# A nanobody against the helical face of a NifU family protein

A methionine on one of the target's helices lies at the heart of this site, with the binder's aromatic and branched side chains gathered around it. Its surroundings are mostly hydrophobic, with aspartates along one edge. The target is a NifU family protein from Actinomycetota, and the binder is a 125-residue nanobody.

Target sequence: MSGRRQPDIESVVSALHPFSSGLEADGYTLQVGLADGEGLCVEIVAGPEACEDCLIPKEMFTQMIVSTLDSKGLAFERVTLVYPNDRN

Starting nanobody: QVQLVESGGGSVQAGGSLRLSCAASGNTSSIFMMGWFRQGPGKEREGVASIIVRYDFTYYTDSVKGRFTISQDNAKNTIYLQMNSLKPEDTAMYFCAGGTRRGGDPLSPESYAYWGRGTQVTVSS

Here is the predicted structure of the unmutated complex.
Amino acid sequence: MSGRRQPDIESVVSALHPFSSGLEADGYTLQVGLADGEGLCVEIVAGPEACEDCLIPKEMFTQMIVSTLDSKGLAFERVTLVYPNDRN
Amino acid sequence: QVQLVESGGGSVQAGGSLRLSCAASGNTSSIFMMGWFRQGPGKEREGVASIIVRYDFTYYTDSVKGRFTISQDNAKNTIYLQMNSLKPEDTAMYFCAGGTRRGGDPLSPESYAYWGRGTQVTVSS
């Protein structure tokens, strides 16, 4: 009988709260979801008043997210950051 | 325009502690990140610790991890550097820096536009 393999989403949301709080000040919402292959998807959603010039470069913010999760024992094999203008 | 004023430097014996402060004034809302840099005799200025103020996210150079802690008090527009377990090689002029760019290497001097005058830290055996 295998144990649960699903990461604790509530722990991830809690760990990323400083980022979600800071993004809300610029008009963005941070959303998390599980992806295939035990990956994490972090999506940044623009609100109607979002400050487009306020986003950190995606690579830098991805590294900040990964480092934060690692420090709390919530590491994922893959973390994907999705910005509002991505066309994937 | 931003002004940065450091304080808290001084002389201490090896193994001791010091706490540096850097107060920012002027157009501080433009600051994305703040950091501490140091320059020892005959050496280039190097990054020590930095903080992205909005996200409270910190960076440290390897030689200070576990010994130094950067923190902030947003109400006072002030950052701190708590330096514990000080070693003679930590002896340097310490500079506060402020950057407005939302990117770049947080421990690279090239990422920072504003600089304080520095405060001397001397660690003796």
């Amino acid at each position: 009988m295998s144990g649960r393999r699903q990461p604790d989403i509530e722990s991830v949301v809690s760990a990323l709260h400083p980022f979600s709080s800071g993004l809300e000040a610029d008009g963005y919402t941070l959303q998390v979801g599980l992806a295939d292959g035990e990956g994490l998807c972090v999506e940044i959603v623009a609100g109607p008043e979002a400050c487009e010039d306020c986003l950190i470069p995606k690579e830098m913010f991805t590294q900040m997210i990964v480092s934060t999760l690692d420090s709390k024992g919530l590491a994922f094999e893959r973390v994907t950051l999705v910005y509002p203008n991505d066309r994937n | 325009q931003v002004q940065l004023v450091e304080s808290g430097g001084g002389s201490v014996q090896a193994g001791g502690s010091l706490r540096l402060s850097c107060a920012a004034s002027g157009n501080t809302s433009s600051i994305f990140m703040m950091g501490w840099f140091r320059q020892g005799p005959g050496k280039e200025r190097e990054g020590v610790a930095s903080i992205i103020v909005r996200y409270d996210f910190t960076y440290y150079t390897d030689s200070v991890k576990g010994r130094f802690t950067i923190s902030q008090d947003n109400a006072k527009n002030t950052i701190y550097l708590q330096m514990n377990s000080l070693k003679p090689e930590d002896t340097a002029m310490y500079f506060c820096a402020g950057g407005t760019r939302r990117g770049g290497d947080p421990l690279s001097p090239e990422s920072y536009a504003y600089w304080g005058r520095g405060t001397q830290v001397t660690v003796s055996s």

All structures and binding outcomes here are computed, and none has been checked by experiment. Numbering runs sequentially along each chain, without an antibody scheme.

In the starting model, the nanobody's CDR2 loop sets Ile52, Tyr55 and Phe57 against that methionine, target Met64. Phe32 in CDR1 meets target Ile56, while Arg54 in CDR2 and Arg102 in CDR3 form salt bridges with target Asp26. Every edit is to the nanobody, and each mutant is built from and compared with the working design, the best so far.

## CDR2 along the helices

The first mutant is Tyr55Phe + Phe57Leu + Gly103Phe. Tyr55 lies against target Phe19, Gly22, Phe61 and Met64, Phe57 meets target Phe19, Met64 and Ser67, and Gly103 grazes target Pro57 and Met60. The mutant is predicted to bind far worse, with no reliable placement on the target. The lost hydroxyl, the lost ring or the added bulk in CDR3 could each be responsible.

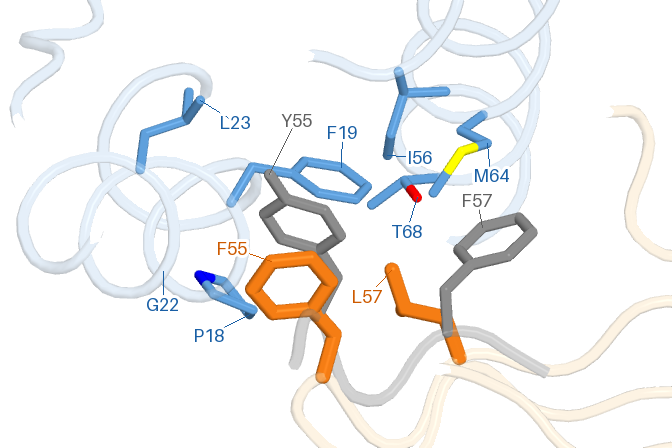
Tyr55Phe and Phe57Leu near target Phe19, Gly22 and Met64, with old side chains gray, new ones orange and target residues blue. Here and below, any dashes link polar atoms that lie close in one sampled model; the discussion ignores those that don't recur across predictions.

Arg54Thr + Thr58Ile replaces an arginine that rests on target Gly22 and Ala25 and pairs with Asp26, along with a threonine that has no lasting contact. This pair underperforms badly in silico, and its docking is uncertain. Both new side chains branch close to the backbone, which might strain CDR2.

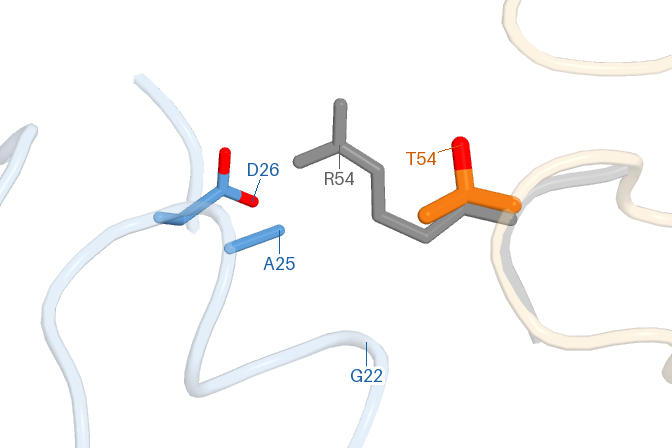
Arg54Thr, overlaid on the working design's pose, beside target Gly22, Ala25 and Asp26.

Arg54Ser + Tyr55Phe shortens the same arginine and takes the hydroxyl off the ring next to target Phe19. The result is expected to be a much weaker binder, and no convincing complex emerges. Tyr55Phe has now appeared in two losses, hinting that the hydroxyl matters, though neither tests it alone.

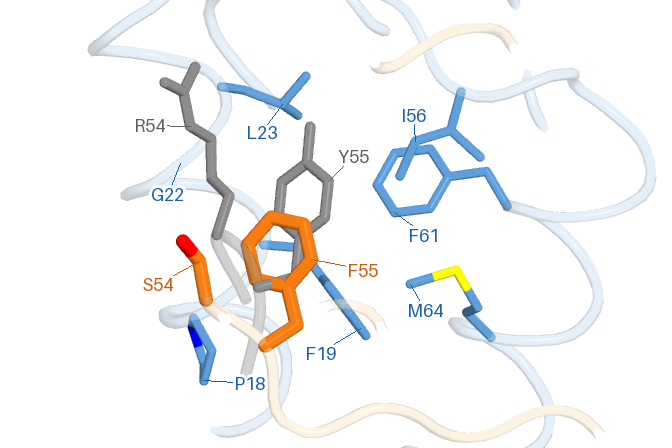
Arg54Ser and Tyr55Phe with target Phe19, Gly22, Phe61 and Met64.

Phe57Leu + Arg102Leu changes the ring on target Met64 and the CDR3 arginine, which pairs with target Asp26, leans on Cys54 and hydrogen-bonds to that cysteine's backbone. The edits are predicted to diminish binding sharply, leaving no dependable pose. Leucine can make neither of arginine's polar interactions, a plausible part of the cost.

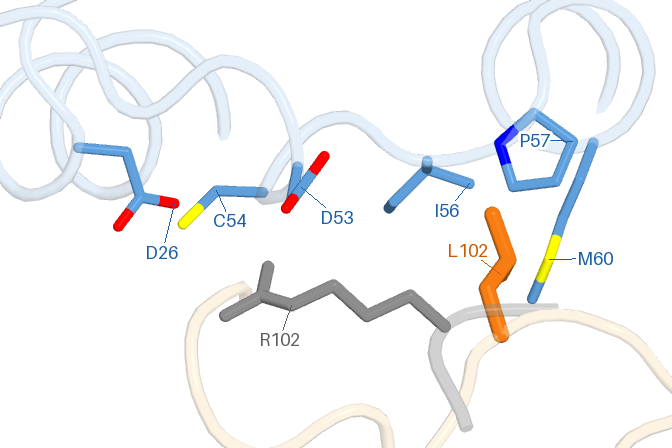
Arg102Leu, overlaid on the working design's pose, near target Asp26, Cys54 and Ile56.

With Arg54Ile + Phe57Ile, isoleucine takes over both a salt-bridge partner of target Asp26 and a ring facing target Phe19 and Met64. Predicted binding is far worse, and the nanobody finds no settled position. Isoleucine may cover the helices less well than a flat ring, but the two edits cannot be separated.

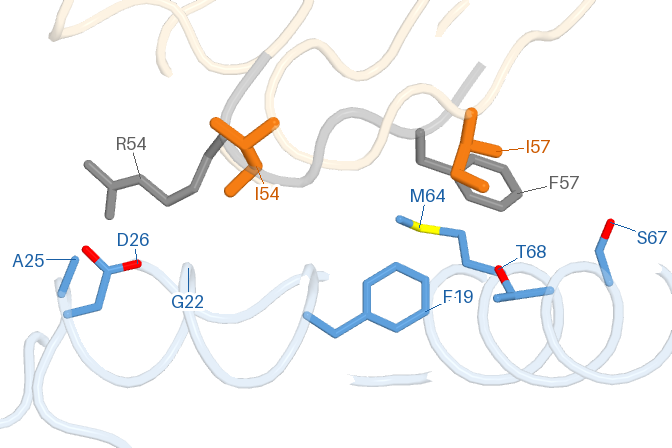
Arg54Ile and Phe57Ile with target Phe19, Ala25, Asp26 and Met64.

## Around target Met64

Ile52Phe + Pro109Glu enlarges a side chain touching target Met64 and replaces a CDR3 proline that has no regular partner on the target. The mutant underperforms by a wide margin in silico, with no trustworthy pose. Perhaps the space beside the methionine is too tight for a ring, or the loop depends on its proline.

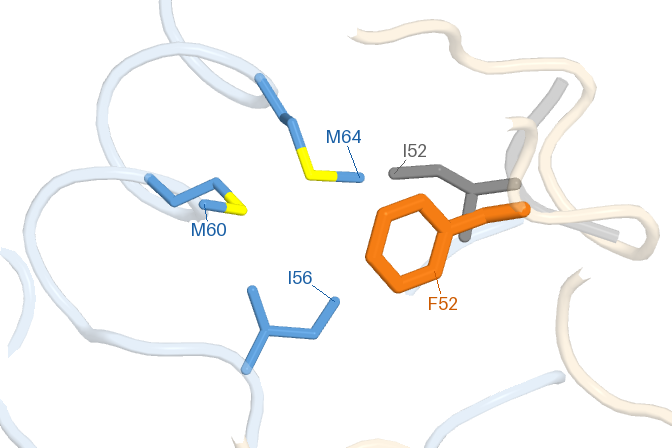
Ile52Phe beside target Ile56, Met60 and Met64.

Val53Ile + Phe57Tyr adds a carbon to a noncontacting residue and a hydroxyl to the ring on target Phe19, Met64 and Ser67. This mutant is predicted to bind better and becomes the working design. Tyr57 keeps target Phe19 and Met64 but loses Ser67, and Ile53 still makes no steady contact. The aromatic packing survives, although the contacts do not explain the gain.

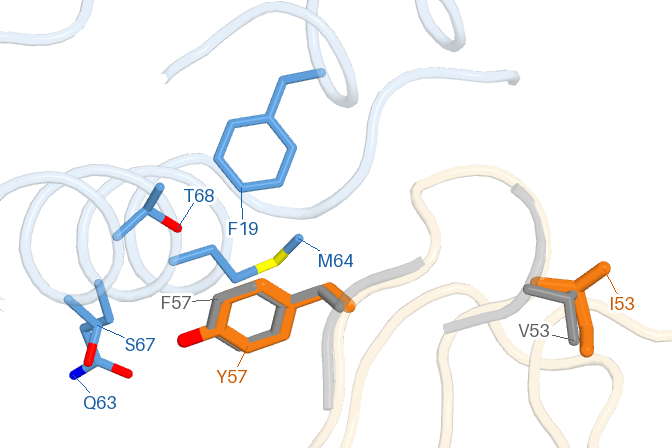
Val53Ile and Phe57Tyr with target Phe19, Met64 and Ser67.

Phe32Glu + Ile52His + Tyr57Phe puts polar residues where the nanobody meets target Ile56 and Met64, and removes the new hydroxyl. The combination is expected to be a far weaker binder. Glu32 lets go of target Ile56, which the nanobody's Tyr55 now touches. His52 stays on target Met64, and Phe57 regains target Ser67. Polar groups probably suit this greasy surface poorly, even where contact persists.

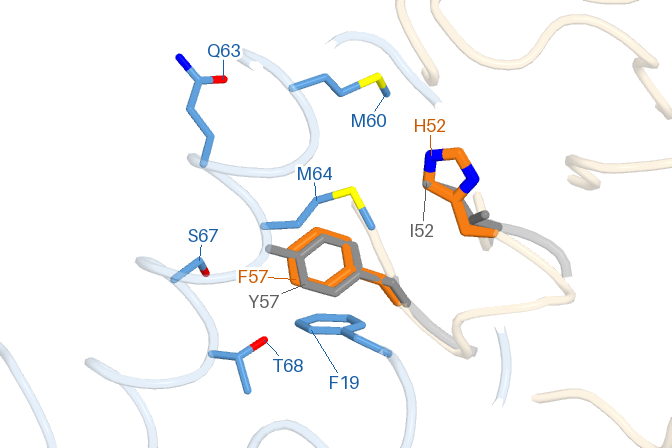
Ile52His and Tyr57Phe near target Phe19, Met60, Met64 and Ser67.

## The edge at target Asp26 and Cys54

Tyr57Asp + Arg102Ser exchanges the ring on target Phe19 and Met64 for an acid, and shortens the arginine spanning target Asp26 and Cys54. A steep drop in binding is predicted, with no well-defined complex. Aspartate is costly to bury against hydrophobic residues, and serine is probably too short to do arginine's job.

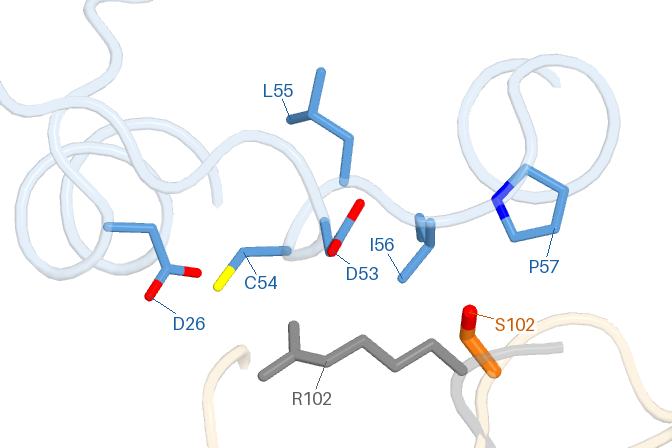
Arg102Ser, overlaid on the working design's pose, near target Asp26, Asp53 and Cys54.

Tyr57Met + Arg102Lys revisits those contacts, keeping a hydrophobic side chain for target Met64 and a positive charge for target Asp26. It too underperforms heavily in silico and cannot be placed reliably. This suggests that shape matters: the flat ring, arginine's broad hydrogen-bonding tip, or both.

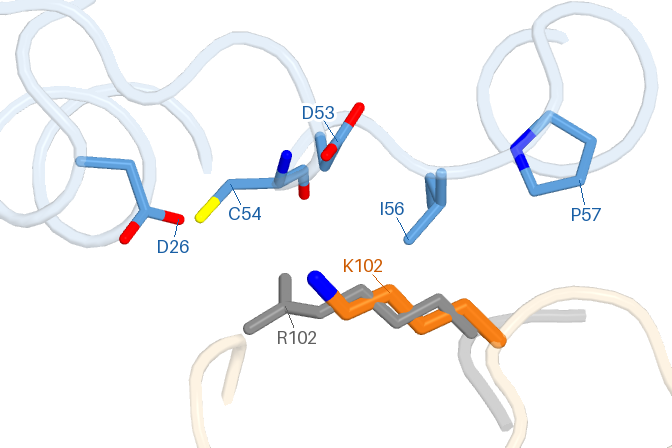
Arg102Lys, overlaid on the working design's pose, with target Asp26, Cys54 and Ile56.

In Phe32Leu + Arg54Tyr + Tyr59Lys, the outgoing residues are the ring on target Ile56, the CDR2 arginine at target Asp26, and a tyrosine that brushes target Met60 and Met64. The mutant is predicted to bind much worse. Leu32 and Lys59 make no stable contact, and Tyr54 retains only target Ala25. The nanobody's Tyr55 picks up target Ile56 and its Pro106 reaches target Met60, but these gains apparently do not offset the lost packing.

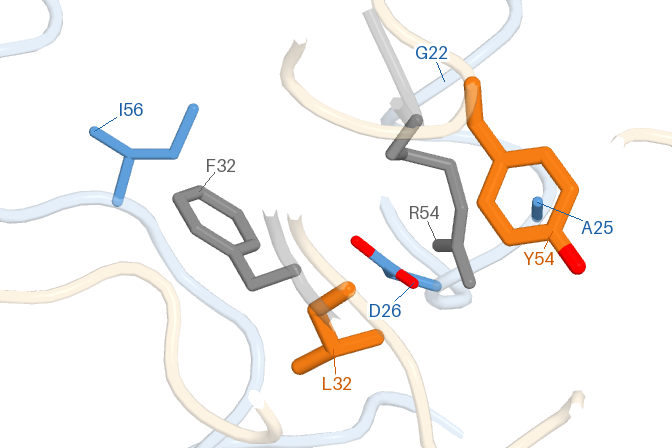
Phe32Leu and Arg54Tyr with target Gly22, Ala25, Asp26 and Ile56.

## CDR3 and target Pro57

Pro109Glu + Ser111Gly alters two CDR3 residues that do not engage the target. Predicted binding is about the same, so the working design is kept. Neither replacement gains a contact. Since Pro109Glu is tolerated here, Ile52Phe looks the likelier cause of their earlier joint loss.

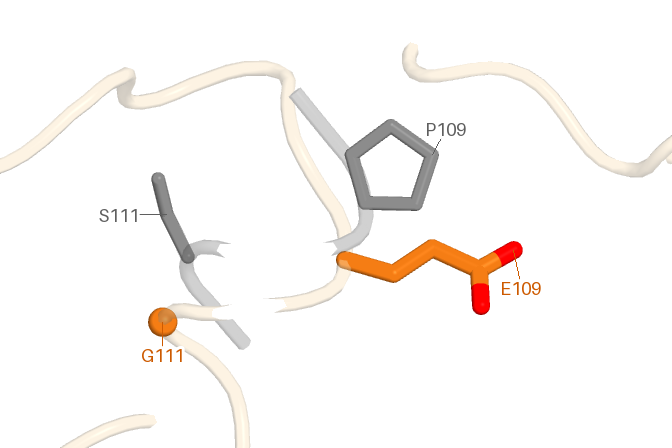
Pro109Glu and Ser111Gly, with no target residue close enough to show.

Met33Ala + Gly103Asp + Ser108Ala trims noncontacting residues in CDR1 and CDR3, and gives a side chain to the glycine skimming target Pro57 and Met60. The mutant outperforms the working design in silico, and all three edits carry forward. Asp103 now rests against target Pro57, while neither alanine engages. The added contact or a less flexible loop may help, though the alanines could also contribute indirectly.

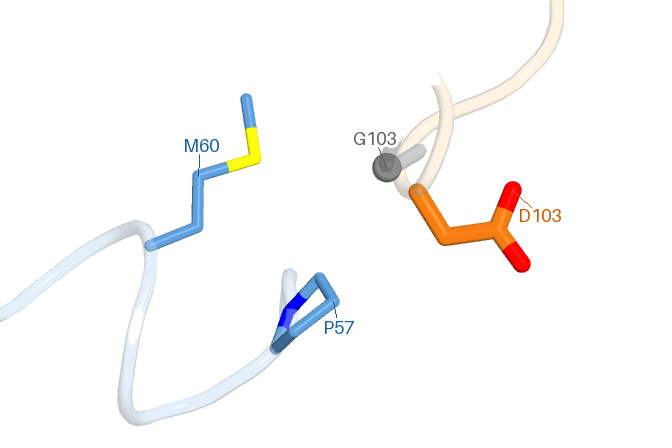
Gly103Asp beside target Pro57 and Met60.

Tyr55Asp + Asp103Val changes that new partner of target Pro57 and the tyrosine now nestled among target Phe19, Gly22, Leu23, Phe61 and Met64. The pair is predicted to diminish binding greatly, and no credible pose remains. Putting a small acid where a large ring filled a hydrophobic patch is the most obvious suspect.

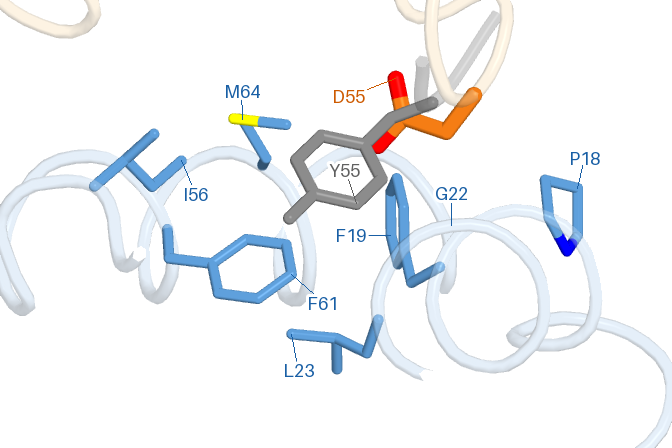
Tyr55Asp, overlaid on the working design's pose, among target Phe19, Leu23, Phe61 and Met64.

Arg54Gly + Asp103Leu removes the side chain lying along target Gly22, Ala25 and Asp26, and makes the partner of target Pro57 hydrophobic. This is expected to be a much weaker binder, with its position on the target unresolved. Glycine may loosen CDR2, or leucine may fit poorly where aspartate sat.

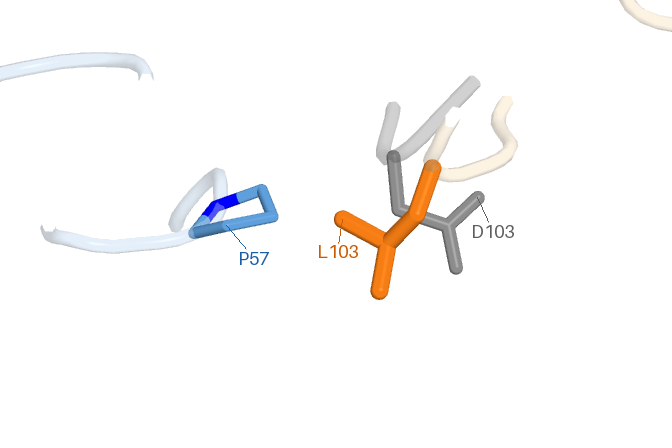
Asp103Leu, overlaid on the working design's pose, next to target Pro57.

## Between target Gly22 and Ile56

Arg54Glu + Thr58Ala reverses the charge paired with target Asp26 and shrinks a threonine with no consistent contact. Together they are predicted to boost binding, giving a new working design. Glu54 still touches target Gly22, loses Ala25 and sits near the like charge of Asp26, while the nanobody's Tyr55 gains target Ile56.

Charge alone would argue against this result. A small shift in CDR2 that seats Tyr55 better might outweigh the repulsion, and either edit could cause it. In these models, at least, the salt bridge from position 54 is dispensable.

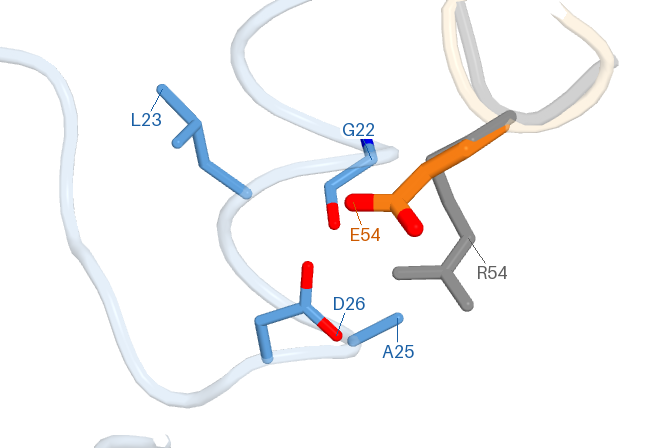
Arg54Glu beside target Gly22, Leu23, Ala25 and Asp26.

Phe32Asn + Ile52Thr makes the partners of target Ile56 and Met64 smaller and more polar. The mutant underperforms severely in silico and has no clear binding mode. Lost hydrophobic cover is a likely reason, in line with the earlier polar edits at these positions.

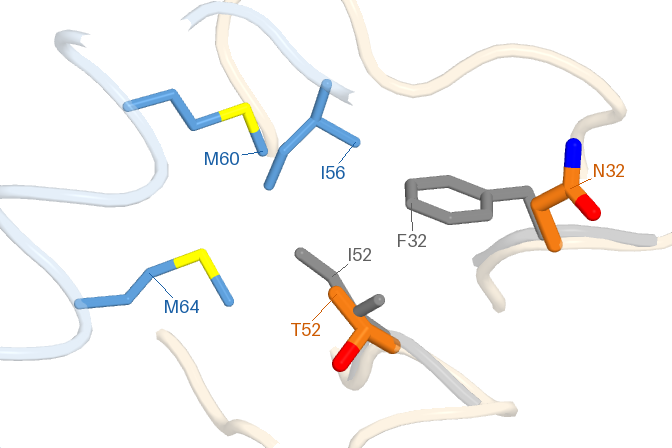
Phe32Asn and Ile52Thr, overlaid on the working design's pose, near target Ile56, Met60 and Met64.

Phe32Gly + Ile52Pro + Tyr55Trp replaces the same two residues and enlarges the ring that reaches from target Phe19 to Ile56. It is predicted to bind far worse, and the complex is poorly defined. Glycine offers no side chain, proline may distort the backbone, and tryptophan may be too large for the tyrosine's place.

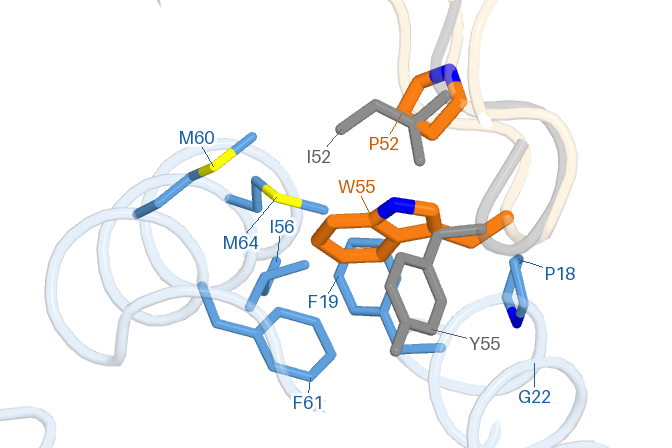
Ile52Pro and Tyr55Trp, overlaid on the working design's pose, with target Phe19, Ile56, Phe61 and Met64.

Glu54Tyr + Tyr57Val adds a ring at the contact with target Gly22 and removes one from target Phe19 and Met64. The expected result is a far weaker binder, again without a reliable pose. Valine probably cannot cover what tyrosine did, though bulk at position 54 may also hurt.

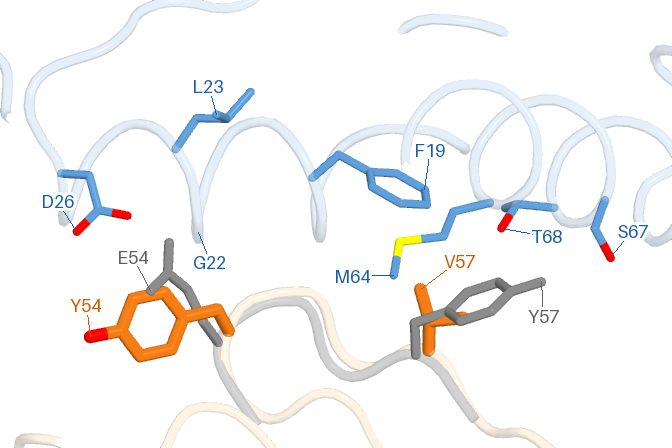
Glu54Tyr and Tyr57Val with target Phe19, Gly22, Asp26 and Met64.

## The whole interface

The best design is the one reached with Arg54Glu + Thr58Ala. In full it carries Met33Ala + Val53Ile + Arg54Glu + Phe57Tyr + Thr58Ala + Gly103Asp + Ser108Ala. It is predicted to bind far better than the starting nanobody, and its interface is modelled with confidence.

Final nanobody: QVQLVESGGGSVQAGGSLRLSCAASGNTSSIFAMGWFRQGPGKEREGVASIIIEYDYAYYTDSVKGRFTISQDNAKNTIYLQMNSLKPEDTAMYFCAGGTRRDGDPLAPESYAYWGRGTQVTVSS

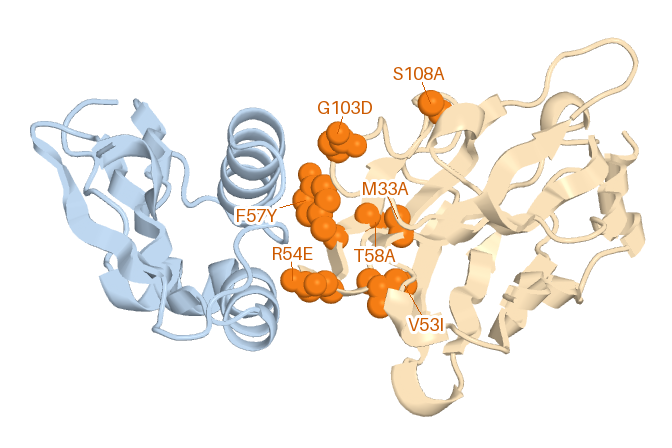
The final complex, with the target pale blue, the nanobody pale orange and side chains that differ from the start as orange spheres.

The predictions favor a binder with a closely fitted hydrophobic center. Tyr55 lies among target Phe19, Gly22, Leu23, Ile56, Phe61 and Met64. It is flanked by Ile52 on target Met64, Phe32 on target Ile56, and an aromatic ring at position 57, tyrosine in the best design, on target Phe19 and Met64.

At the edge, they favor Arg102 for its reach to target Asp26 and the Cys54 backbone, and aspartate over a hydrophobic residue at position 103, beside target Pro57. Position 54 need not be positive, although glutamate, paired with Ala58, is the only replacement there found in an improved design.

Because the edits come in groups, each preference is an inference. The pattern in the predictions argues against putting polar or charged side chains in the hydrophobic center, resizing the residues there, trading aromatic rings for aliphatic chains, or replacing the nanobody's Tyr55 or Arg102 even with a close relative.